The target is the transcription regulator PadR N-terminal domain-containing protein from Candidatus Aenigmatarchaeota archaeon.

Target sequence: MQREMYGTIFPLERGVSREEERRLVNELLDFIILSELYRGRMHGYALMKNIKRKFGYNPGTSRVYPTLWQLERKGYITSERIEANGRLRRVYELTKRGRLIFSFISRELESMLRKMKSISPAEKWYRRLLLDTSNFSLKG

Starting nanobody, numbered sequentially along its chain: EVQLVESGGGVVQPGGSLRLSCVASRIGGPIGAMAWYRQTPGNQRDWLATIGFLGVTDYADSVKGRFTVSRDNAKNTVYLQMNSLRPEDTALYYCRDLVLGYWGQGTLVTVSS

The predicted pose of the binder on its target:
Amino acid sequence: MQREMYGTIFPLERGVSREEERRLVNELLDFIILSELYRGRMHGYALMKNIKRKFGYNPGTSRVYPTLWQLERKGYITSERIEANGRLRRVYELTKRGRLIFSFISRELESMLRKMKSISPAEKWYRRLLLDTSNFSLKG
Amino acid sequence: EVQLVESGGGVVQPGGSLRLSCVASRIGGPIGAMAWYRQTPGNQRDWLATIGFLGVTDYADSVKGRFTVSRDNAKNTVYLQMNSLRPEDTALYYCRDLVLGYWGQGTLVTVSS
């Protein structure tokens, strides 16, 4: 049961060490964040929990919030403060431009990964996983 | 296939600056996520800086505030601006395509008086 939570936790063990996975998550964080927000708006803590669930690693507030700030400055995401239950929290969502650029990059990545000749098995697998944590995106 | 070529290395005095370039050829689309690494003899490559698909940048603590990564998509080029260089920055510098896993051949930076 725990293994099927998103299927992403265990496939990484065959070709990618925990250290490599952490490095790749940090290096591709801006795209990973867009991928998460493509599925729906969420606050920063939910985002970090989703990343931890999928990749077994939480990049932490010190990486995630500066990345969110840069993405918002660039016009790919927007946020608003919502008061709920006496607490203020910031909820993030993709802008129209953010959705368009995510779709474009995803399509380009699928095309590149199909050529497979020059990508290690671990990196090919990891790139597909970044595009989608389920078989839904593999239909491309 | 993607080919990465670094340039801009050389000899510089402590406190000096250099700008490295990484030109990517034969990309099936725009430059993706790219990173800079460096390596000294006998050691593993150390990550320095990343510029992501969306242009978001991140840096290793050892270079934060001194190094800046940027890119020019029209030229398929990523840059590493290195300021306030120290003897400890002497290394072979590599760029890497994070999606395809390709490495360049490296460009040598020597910081000495």
């Amino acid at each position: 049961m725990q293994r099927e939570m998103y299927g992403t936790i265990f496939p990484l063990e065959r070709g990618v060490s925990r250290e490599e996975e952490r490095r790749l998550v940090n290096e591709l964080l801006d795209f990973i964040i867009l991928s998460e927000l493509y599925r729906g708006r969420m606050h920063g803590y939910a985002l970090m929990k989703n990343i931890k669930r999928k990749f077994g690693y939480n990049p932490g507030t010190s990486r995630v919030y500066p990345t969110l700030w840069q993405l918002e400055r660039k016009g790919y995401i927007t946020s608003e403060r919502i008061e709920a239950n006496g607490r203020l929290r910031r909820v993030y969502e993709l802008t129209k431009r953010g959705r368009l650029i995510f779709s474009f990059i995803s399509r380009e990545l699928e095309s590149m990964l199909r050529k497979m000749k020059s990508i290690s098995p671990a990196e090919k697998w990891y790139r597909r996983l970044l595009l989608d944590t389920s078989n839904f995106s593999l239909k491309g | 296939e993607v080919q990465l070529v670094e340039s801009g290395g050389g000899v510089v005095q402590p406190g000096g600056s250099l700008r490295l370039s990484c030109v990517a050829s034969r990309i099936g689309g725009p430059i993706g996520a790219m990173a800079w690494y460096r390596q000294t003899p006998g050691n593993q490559r150390d990550w320095l800086a990343t510029i992501g698909f969306l242009g978001v940048t991140d840096y290793a603590d050892s270079v934060k505030g001194r190094f800046t990564v940027s890119r020019d998509n029209a030229k398929n080029t990523v840059y590493l601006q290195m300021n306030s260089l120290r003897p400890e920055d002497t290394a072979l510098y590599y760029c890497r395509d994070l999606v395809l896993g390709y490495w360049g051949q490296g460009t040598l930076v020597t910081v000495s008086s």

Nothing here has been tested at the bench: structures and binding outcomes alike are computed.

Do G52->A and V99->E favour binding or disfavour it? The binder's G52, in CDR2, grazes the target's E27 and D30, while V99 in CDR3 rests against the target's L109. They strongly disfavour it, the prediction says, and no reliable bound structure emerges. A methyl group may crowd the space at 52, or the new charge may suit a greasy leucine poorly.

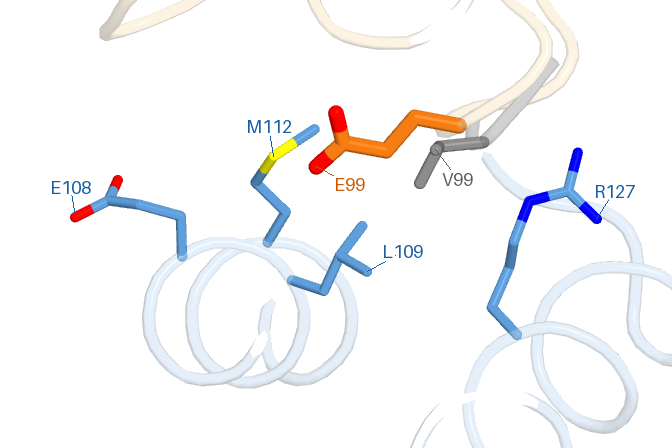
V99->E overlaid on the earlier pose near target L109 and M112, with the old side chain grey, the new one orange and target residues blue. Each close-up shows one of several predicted models, with close polar atoms joined by dashes; the text goes by what most predictions agree on, which may be fewer bonds.

Can a variant with G52->V and L98->R out-bind the working design, still the starting nanobody? Besides replacing that glycine, it changes a CDR3 leucine lying against the target's E27 and L28. No, it is predicted to fall far short, with no trustworthy placement. Arginine might pair with a glutamate in principle, but it sacrifices a compact hydrophobic side chain, and valine may be too bulky at 52.

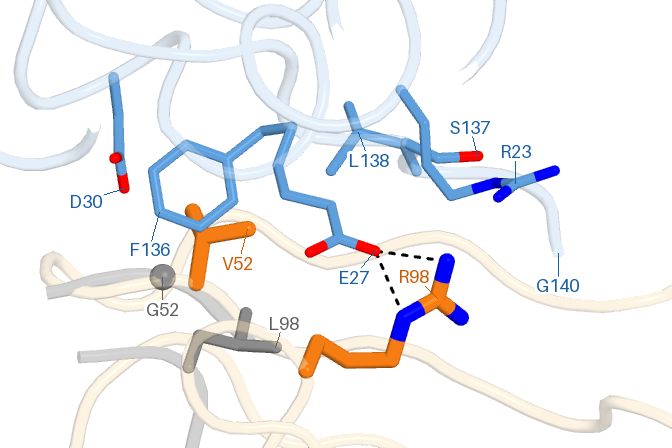
L98->R and G52->V near target R23, E27 and D30.

With A33->Q and V99->N, would you expect a stronger or weaker binder? A33 in CDR1 brushes the target's L28, and V99 meets its L109. Much weaker, by prediction, and the binding position becomes uncertain. Both edits put polar amides beside leucines, which offer no side-chain hydrogen bonds in return for the water an amide must shed.

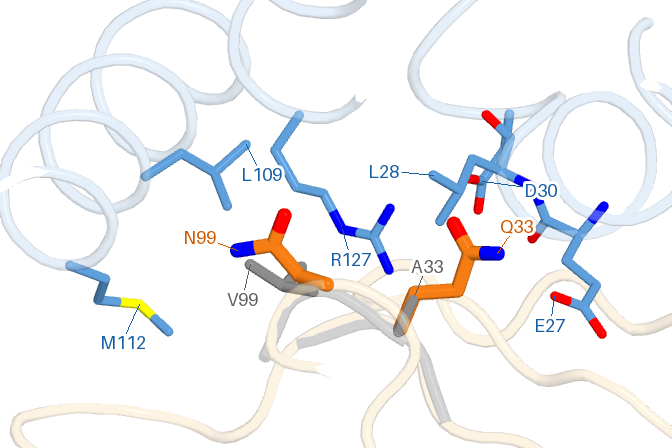
V99->N and A33->Q overlaid on the earlier pose, with target L28, L109 and M112.

Do R96->H and Y102->T help binding or hurt it? Both are in CDR3, where R96 has no consistent target contact and Y102 only skims the target's S118. Neither, it seems: predicted binding is about the same, and the edits are not kept. Neither new residue engages the target steadily, though V99 now reaches the target's M112. These positions probably contribute little to the interface.

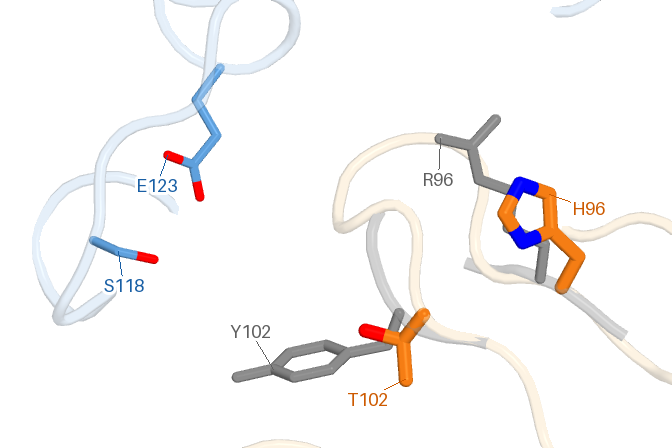
R96->H and Y102->T with target S118 and E123.

Can G52->Y with G55->D beat the working design? Both CDR2 glycines sit lightly against the target, G52 by E27 and D30, and G55 by D30, Q70 and K74. No, predicted binding is far poorer, and the complex cannot be modelled with confidence. Glycine permits close approaches and unusual backbone angles, so losing two could distort the loop, and a tyrosine ring demands a lot of room.

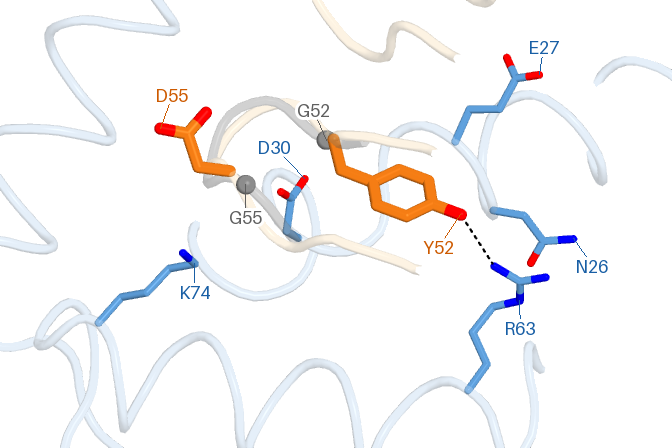
G55->D and G52->Y near target E27, D30 and K74.

Would L54->D and V56->Y make the binder stronger or weaker? In CDR2, L54 nestles among the target's D30, F31, L34, L71, Y76, I101 and I105, and V56 lies against D30, T67, Q70 and L71. Both hydrogen-bond to D30 through their backbones. Far weaker is the prediction, with no convincing docked arrangement. Aspartate would bring a negative charge into a largely oily pocket beside another acid, and tyrosine may overfill the valine's place.

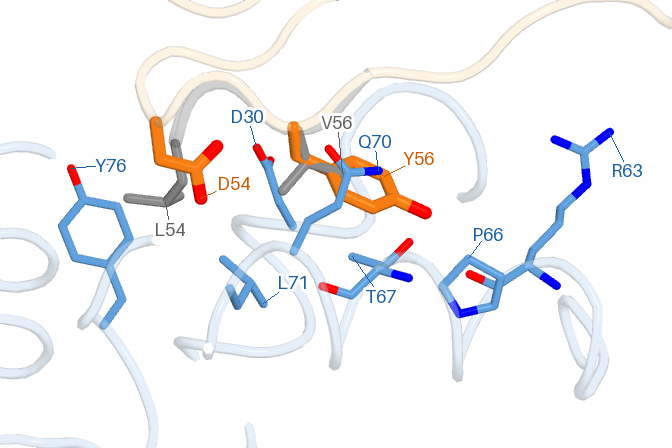
L54->D and V56->Y overlaid on the earlier pose, with target D30, T67, L71 and Y76.

Is binding favoured or disfavoured by V56->R and T57->Q? V56 occupies the patch around the target's T67 and L71, and its neighbour T57 makes a backbone hydrogen bond to the target's Q70. Heavily disfavoured, according to the prediction, which finds no dependable fit. Long, flexible polar side chains may be poor substitutes for the short, branched ones that help hold this stretch in shape.

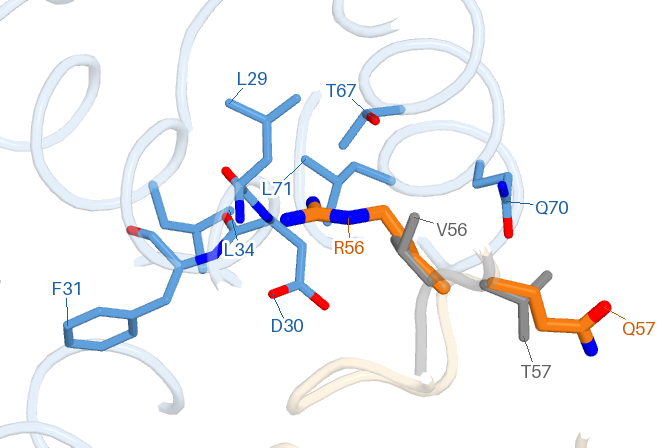
V56->R and T57->Q overlaid on the earlier pose, with target D30, T67, Q70 and L71.

Can the variant carrying G28->S and V56->S do better than the working design? The binder's G28, in CDR1, just reaches the target's E108, while V56 covers T67 and L71. No, it is expected to bind far less well, and its placement is unresolved. Large, charged and small polar replacements at 56 have now all fared badly, suggesting a need for valine's compact hydrophobic shape, though each came with another edit.

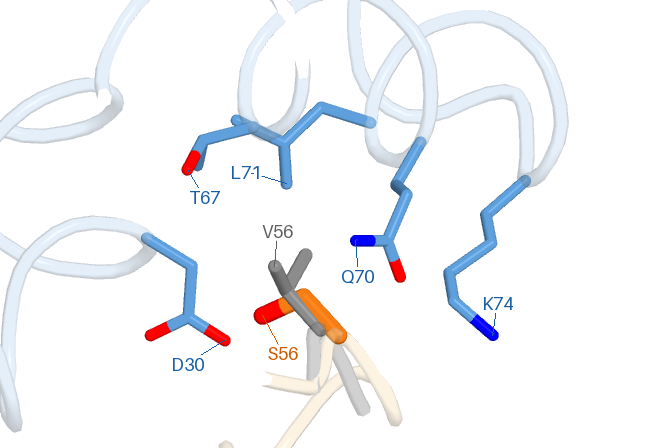
V56->S overlaid on the earlier pose, with target D30, T67, Q70 and L71.

If R96->K and V99->E are made, is the result stronger or weaker? R96 has no lasting hold on the target, whereas V99 leans on its L109. Much weaker in the prediction, again without a credible complex. Lysine preserves the charge at a position that tolerated histidine, so the likelier cause is glutamate landing on a hydrophobic surface.

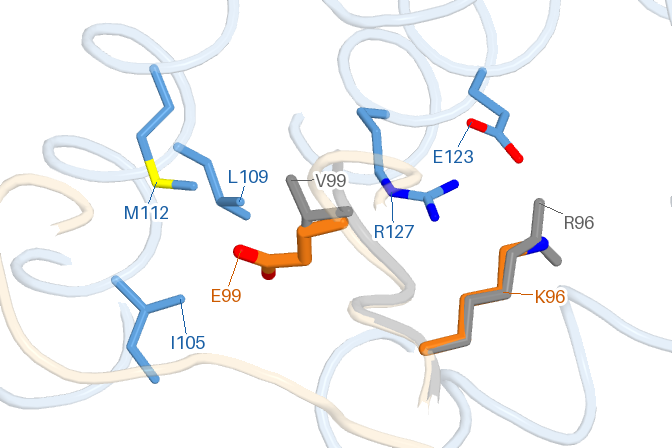
V99->E and R96->K overlaid on the earlier pose, with target L109, M112 and E123.

Do P30->F and F53->L work for binding or against it? The binder's P30, in CDR1, touches the target's F104. F53 in CDR2 sits against the target's L28, F31 and I105, with a backbone hydrogen bond to D30. They work strongly for it, the prediction says, and this becomes the working design.

The new F30 lies against the target's E108 and M112, and L53 keeps the contacts phenylalanine had. The binder's G55 adds a backbone hydrogen bond to D30, and V99 reaches M112. Leucine may let CDR2 seat more snugly while the ring at 30 covers more surface, but their shares cannot be separated.

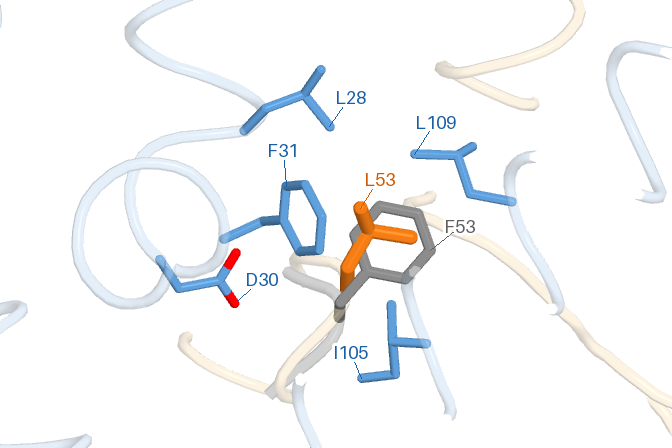
F53->L with target L28, D30, F31 and I105.

Can F30->H with L100->M out-bind this new working design? The binder's F30 contacts the target's E108 and M112, and L100 in CDR3 contacts M112 and M116. No, the prediction is a tie, so the edits are dropped. M100 keeps both methionine partners, as suits another flexible hydrophobic residue. H30 only grazes M112 and V99 loses it, so those contacts appear dispensable.

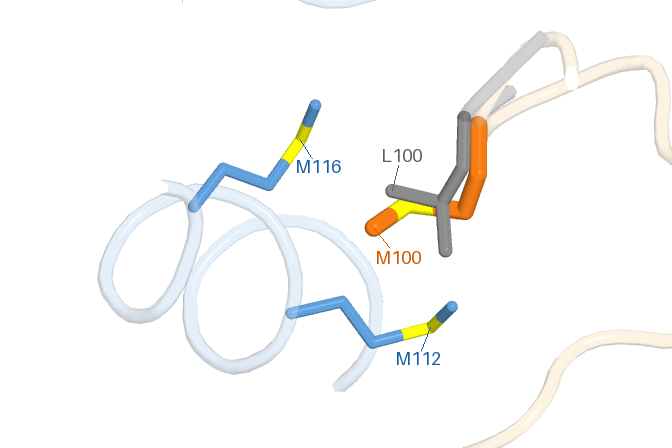
L100->M beside target M112 and M116.

Would you call a binder with L53->V and L54->A stronger or weaker? L53 meets the target's L28, F31 and I105, L54 fills the pocket running from F31 to Y76 and I101, and both backbones bond to D30. Far weaker, as predicted, with no settled binding position. Both replacements are hydrophobic but shorter, so they probably leave space unfilled at the heart of the interface.

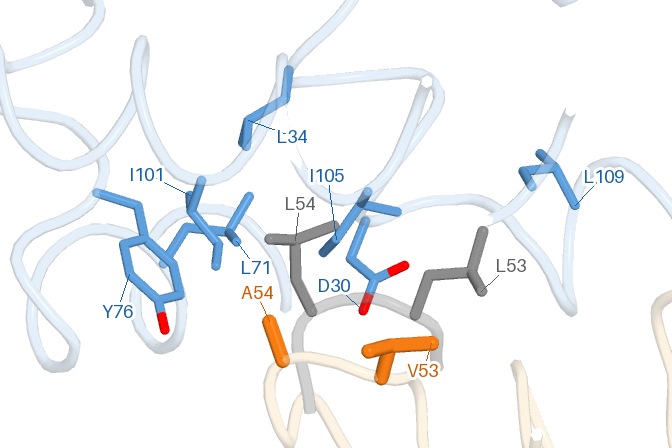
L54->A and L53->V overlaid on the earlier pose, with target L34, L71, Y76 and I105.

Do L98->V and L100->V favour binding or disfavour it? In the working design, L98 touches the target's E27 and makes a backbone hydrogen bond to Y126, while L100 rests on M112 and M116. They favour it, with a clear predicted gain, and both are carried forward. V98 contacts E27 and L28 without the Y126 bond, and V100 keeps both methionines. The contacts alone don't explain the gain, but valine's limited flexibility may steady CDR3 while keeping it hydrophobic.

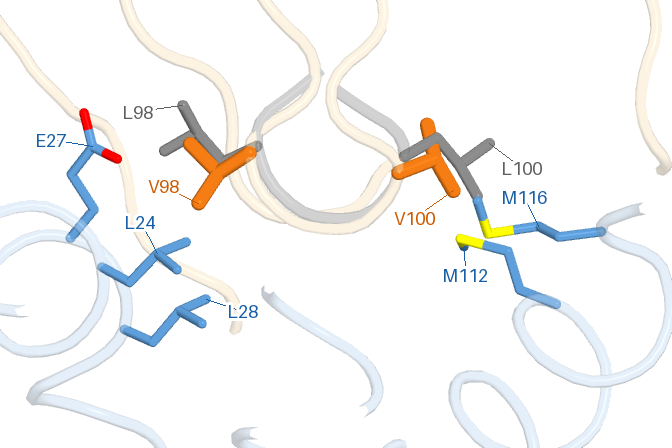
L98->V and L100->V with target E27, L28, M112 and M116.

Can G52->L with L54->I improve on the working design? G52 is still close to the target's E27 and D30, and L54 is still in the hydrophobic pocket. No, it trails badly in the prediction, and no reliable complex forms. Isoleucine branches nearer the backbone and might fit the pocket poorly, but crowding at 52 could be enough to account for the result.

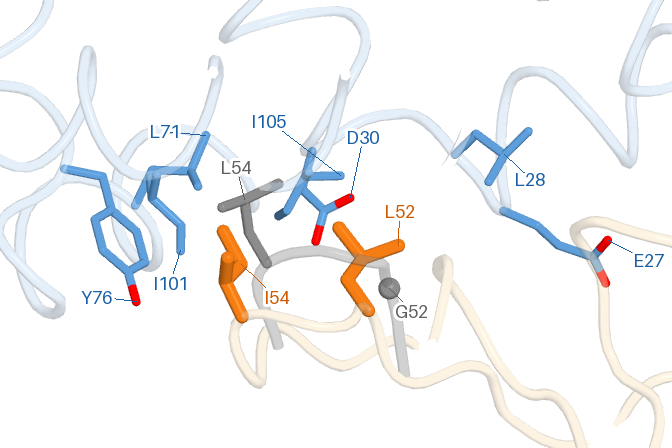
L54->I and G52->L overlaid on the earlier pose, with target E27, D30, L71 and Y76.

With T50->Y and V98->Y, should binding be stronger or weaker? T50 in CDR2 and V98 in CDR3 both touch the target's E27, and V98 also meets L28. Much weaker, the computation says. Y50 keeps E27 and hydrogen-bonds to the backbone of the target's N26, while Y98 contacts R23, L24 and E27 but loses L28. New contacts need not mean a better fit: two large rings around one glutamate may disturb how the binder sits.

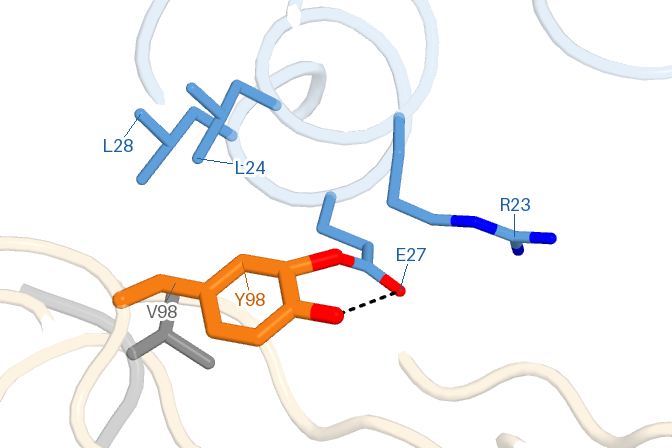
V98->Y with target R23, L24, E27 and L28.

Do F30->P and L53->F, which restore the starting residues, help or hurt? The binder's F30 lies on the target's E108 and M112, and L53 now touches L109 as well as L28, F31 and I105. Neither, it seems: predicted binding is comparable, and the working design keeps F30 and L53. P30 merely brushes E108, while F53 loses L109 but retains the rest, including its backbone bond to D30. The earlier large gain may therefore depend on context, mattering less once the CDR3 valines are present.

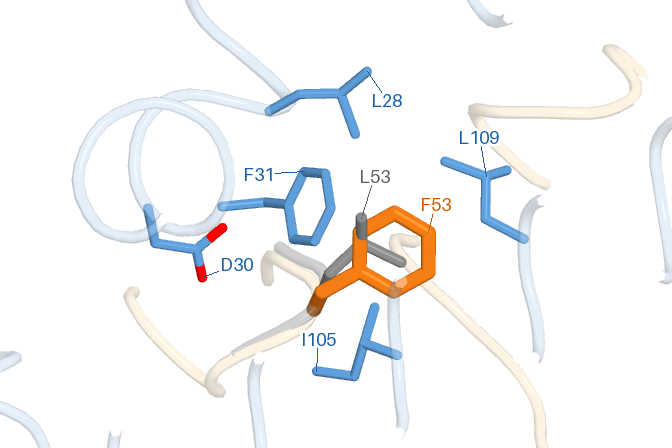
L53->F with target L28, F31, I105 and L109.

Can F30->Y with G55->E out-bind the working design? The binder's F30 contacts the target's E108 and M112, and G55 bonds to the target's D30 through its backbone. No, they are predicted to finish about level, and the edits are not adopted. Y30 shifts to the target's I105, and the backbone of E55 bonds to K74 instead.

Elsewhere, the binder's L53 trades I105 for Y126, V99 loses L109, V100 gains E123, and T50 hydrogen-bonds to E27. These changes may roughly cancel. Position 55 can evidently take an acid, which points to G52->Y as the likelier problem when it was paired with G55->D.

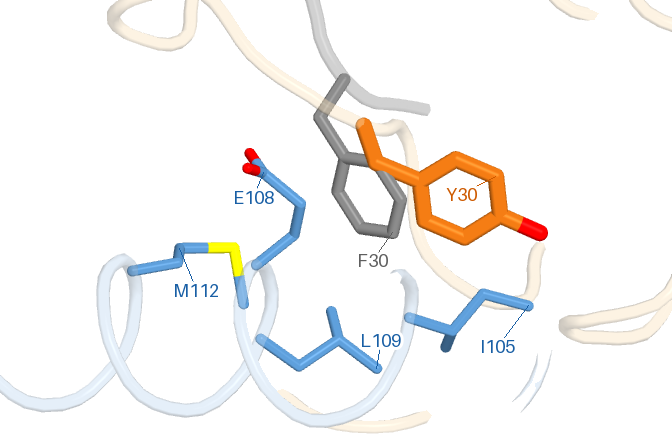
F30->Y with target I105, E108, L109 and M112.

If G52->S and V98->I are made, would you expect a stronger or weaker binder? G52 skims the target's E27 and D30, and V98 sits against E27 and L28. Far weaker, by prediction. S52 hydrogen-bonds to D30, but L53 loses its own backbone bond there, T50 loses E27, and the binder's F30 loses M112. I98 touches E27 and bonds to the target's Y126 through its backbone, as leucine once did. That familiar arrangement suggests serine is the main disturbance, perhaps nudging CDR2 out of position.

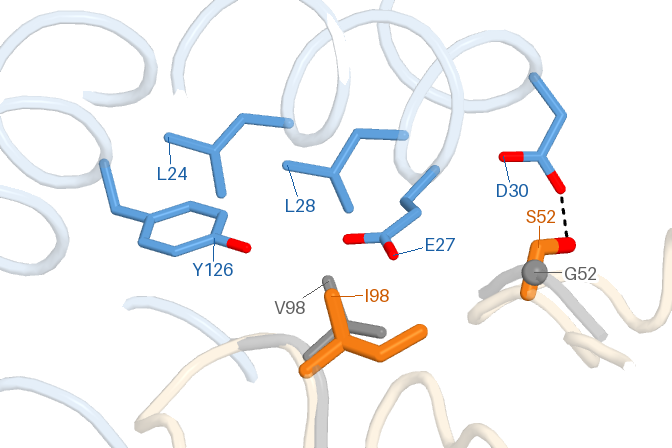
V98->I and G52->S with target E27, L28, D30 and Y126.

The best design overall carries P30->F, F53->L, L98->V and L100->V. It is predicted to bind far better than the starting nanobody, with a confidently modelled interface.

Final sequence: EVQLVESGGGVVQPGGSLRLSCVASRIGGFIGAMAWYRQTPGNQRDWLATIGLLGVTDYADSVKGRFTVSRDNAKNTVYLQMNSLRPEDTALYYCRDVVVGYWGQGTLVTVSS

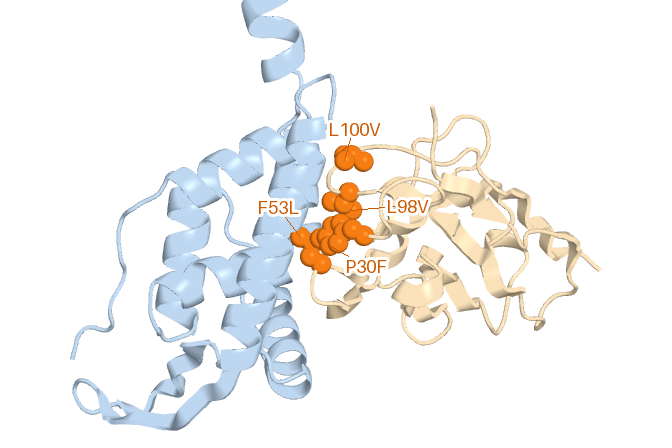
The whole final complex, with the target pale blue, the binder pale orange and side chains that differ from the start as orange spheres.

The predictions favour a binder anchored by CDR2. Keep leucine at 54 for the target's pocket around F31, L34, L71, Y76, I101 and I105, leucine or phenylalanine at 53, and valine at 56. The backbone from 53 to 56 hydrogen-bonds to the target's D30. Around this core, the binder's Y37 hydrogen-bonds to E27, T57 bonds to Q70 through its backbone, and D58 forms a salt bridge with R63.

In CDR3, the predictions favour compact hydrophobic side chains: valines at 98, 99 and 100, facing the target's L28, L109, M112 and M116. Binder positions 30, 55, 96 and 102 look more forgiving. Although edits always came in pairs, the pattern argues against polar residues at 56 or 99, charging or shrinking 54, tyrosines at 50 and 98 together, and replacing the glycine at 52 even with something as small as alanine or serine.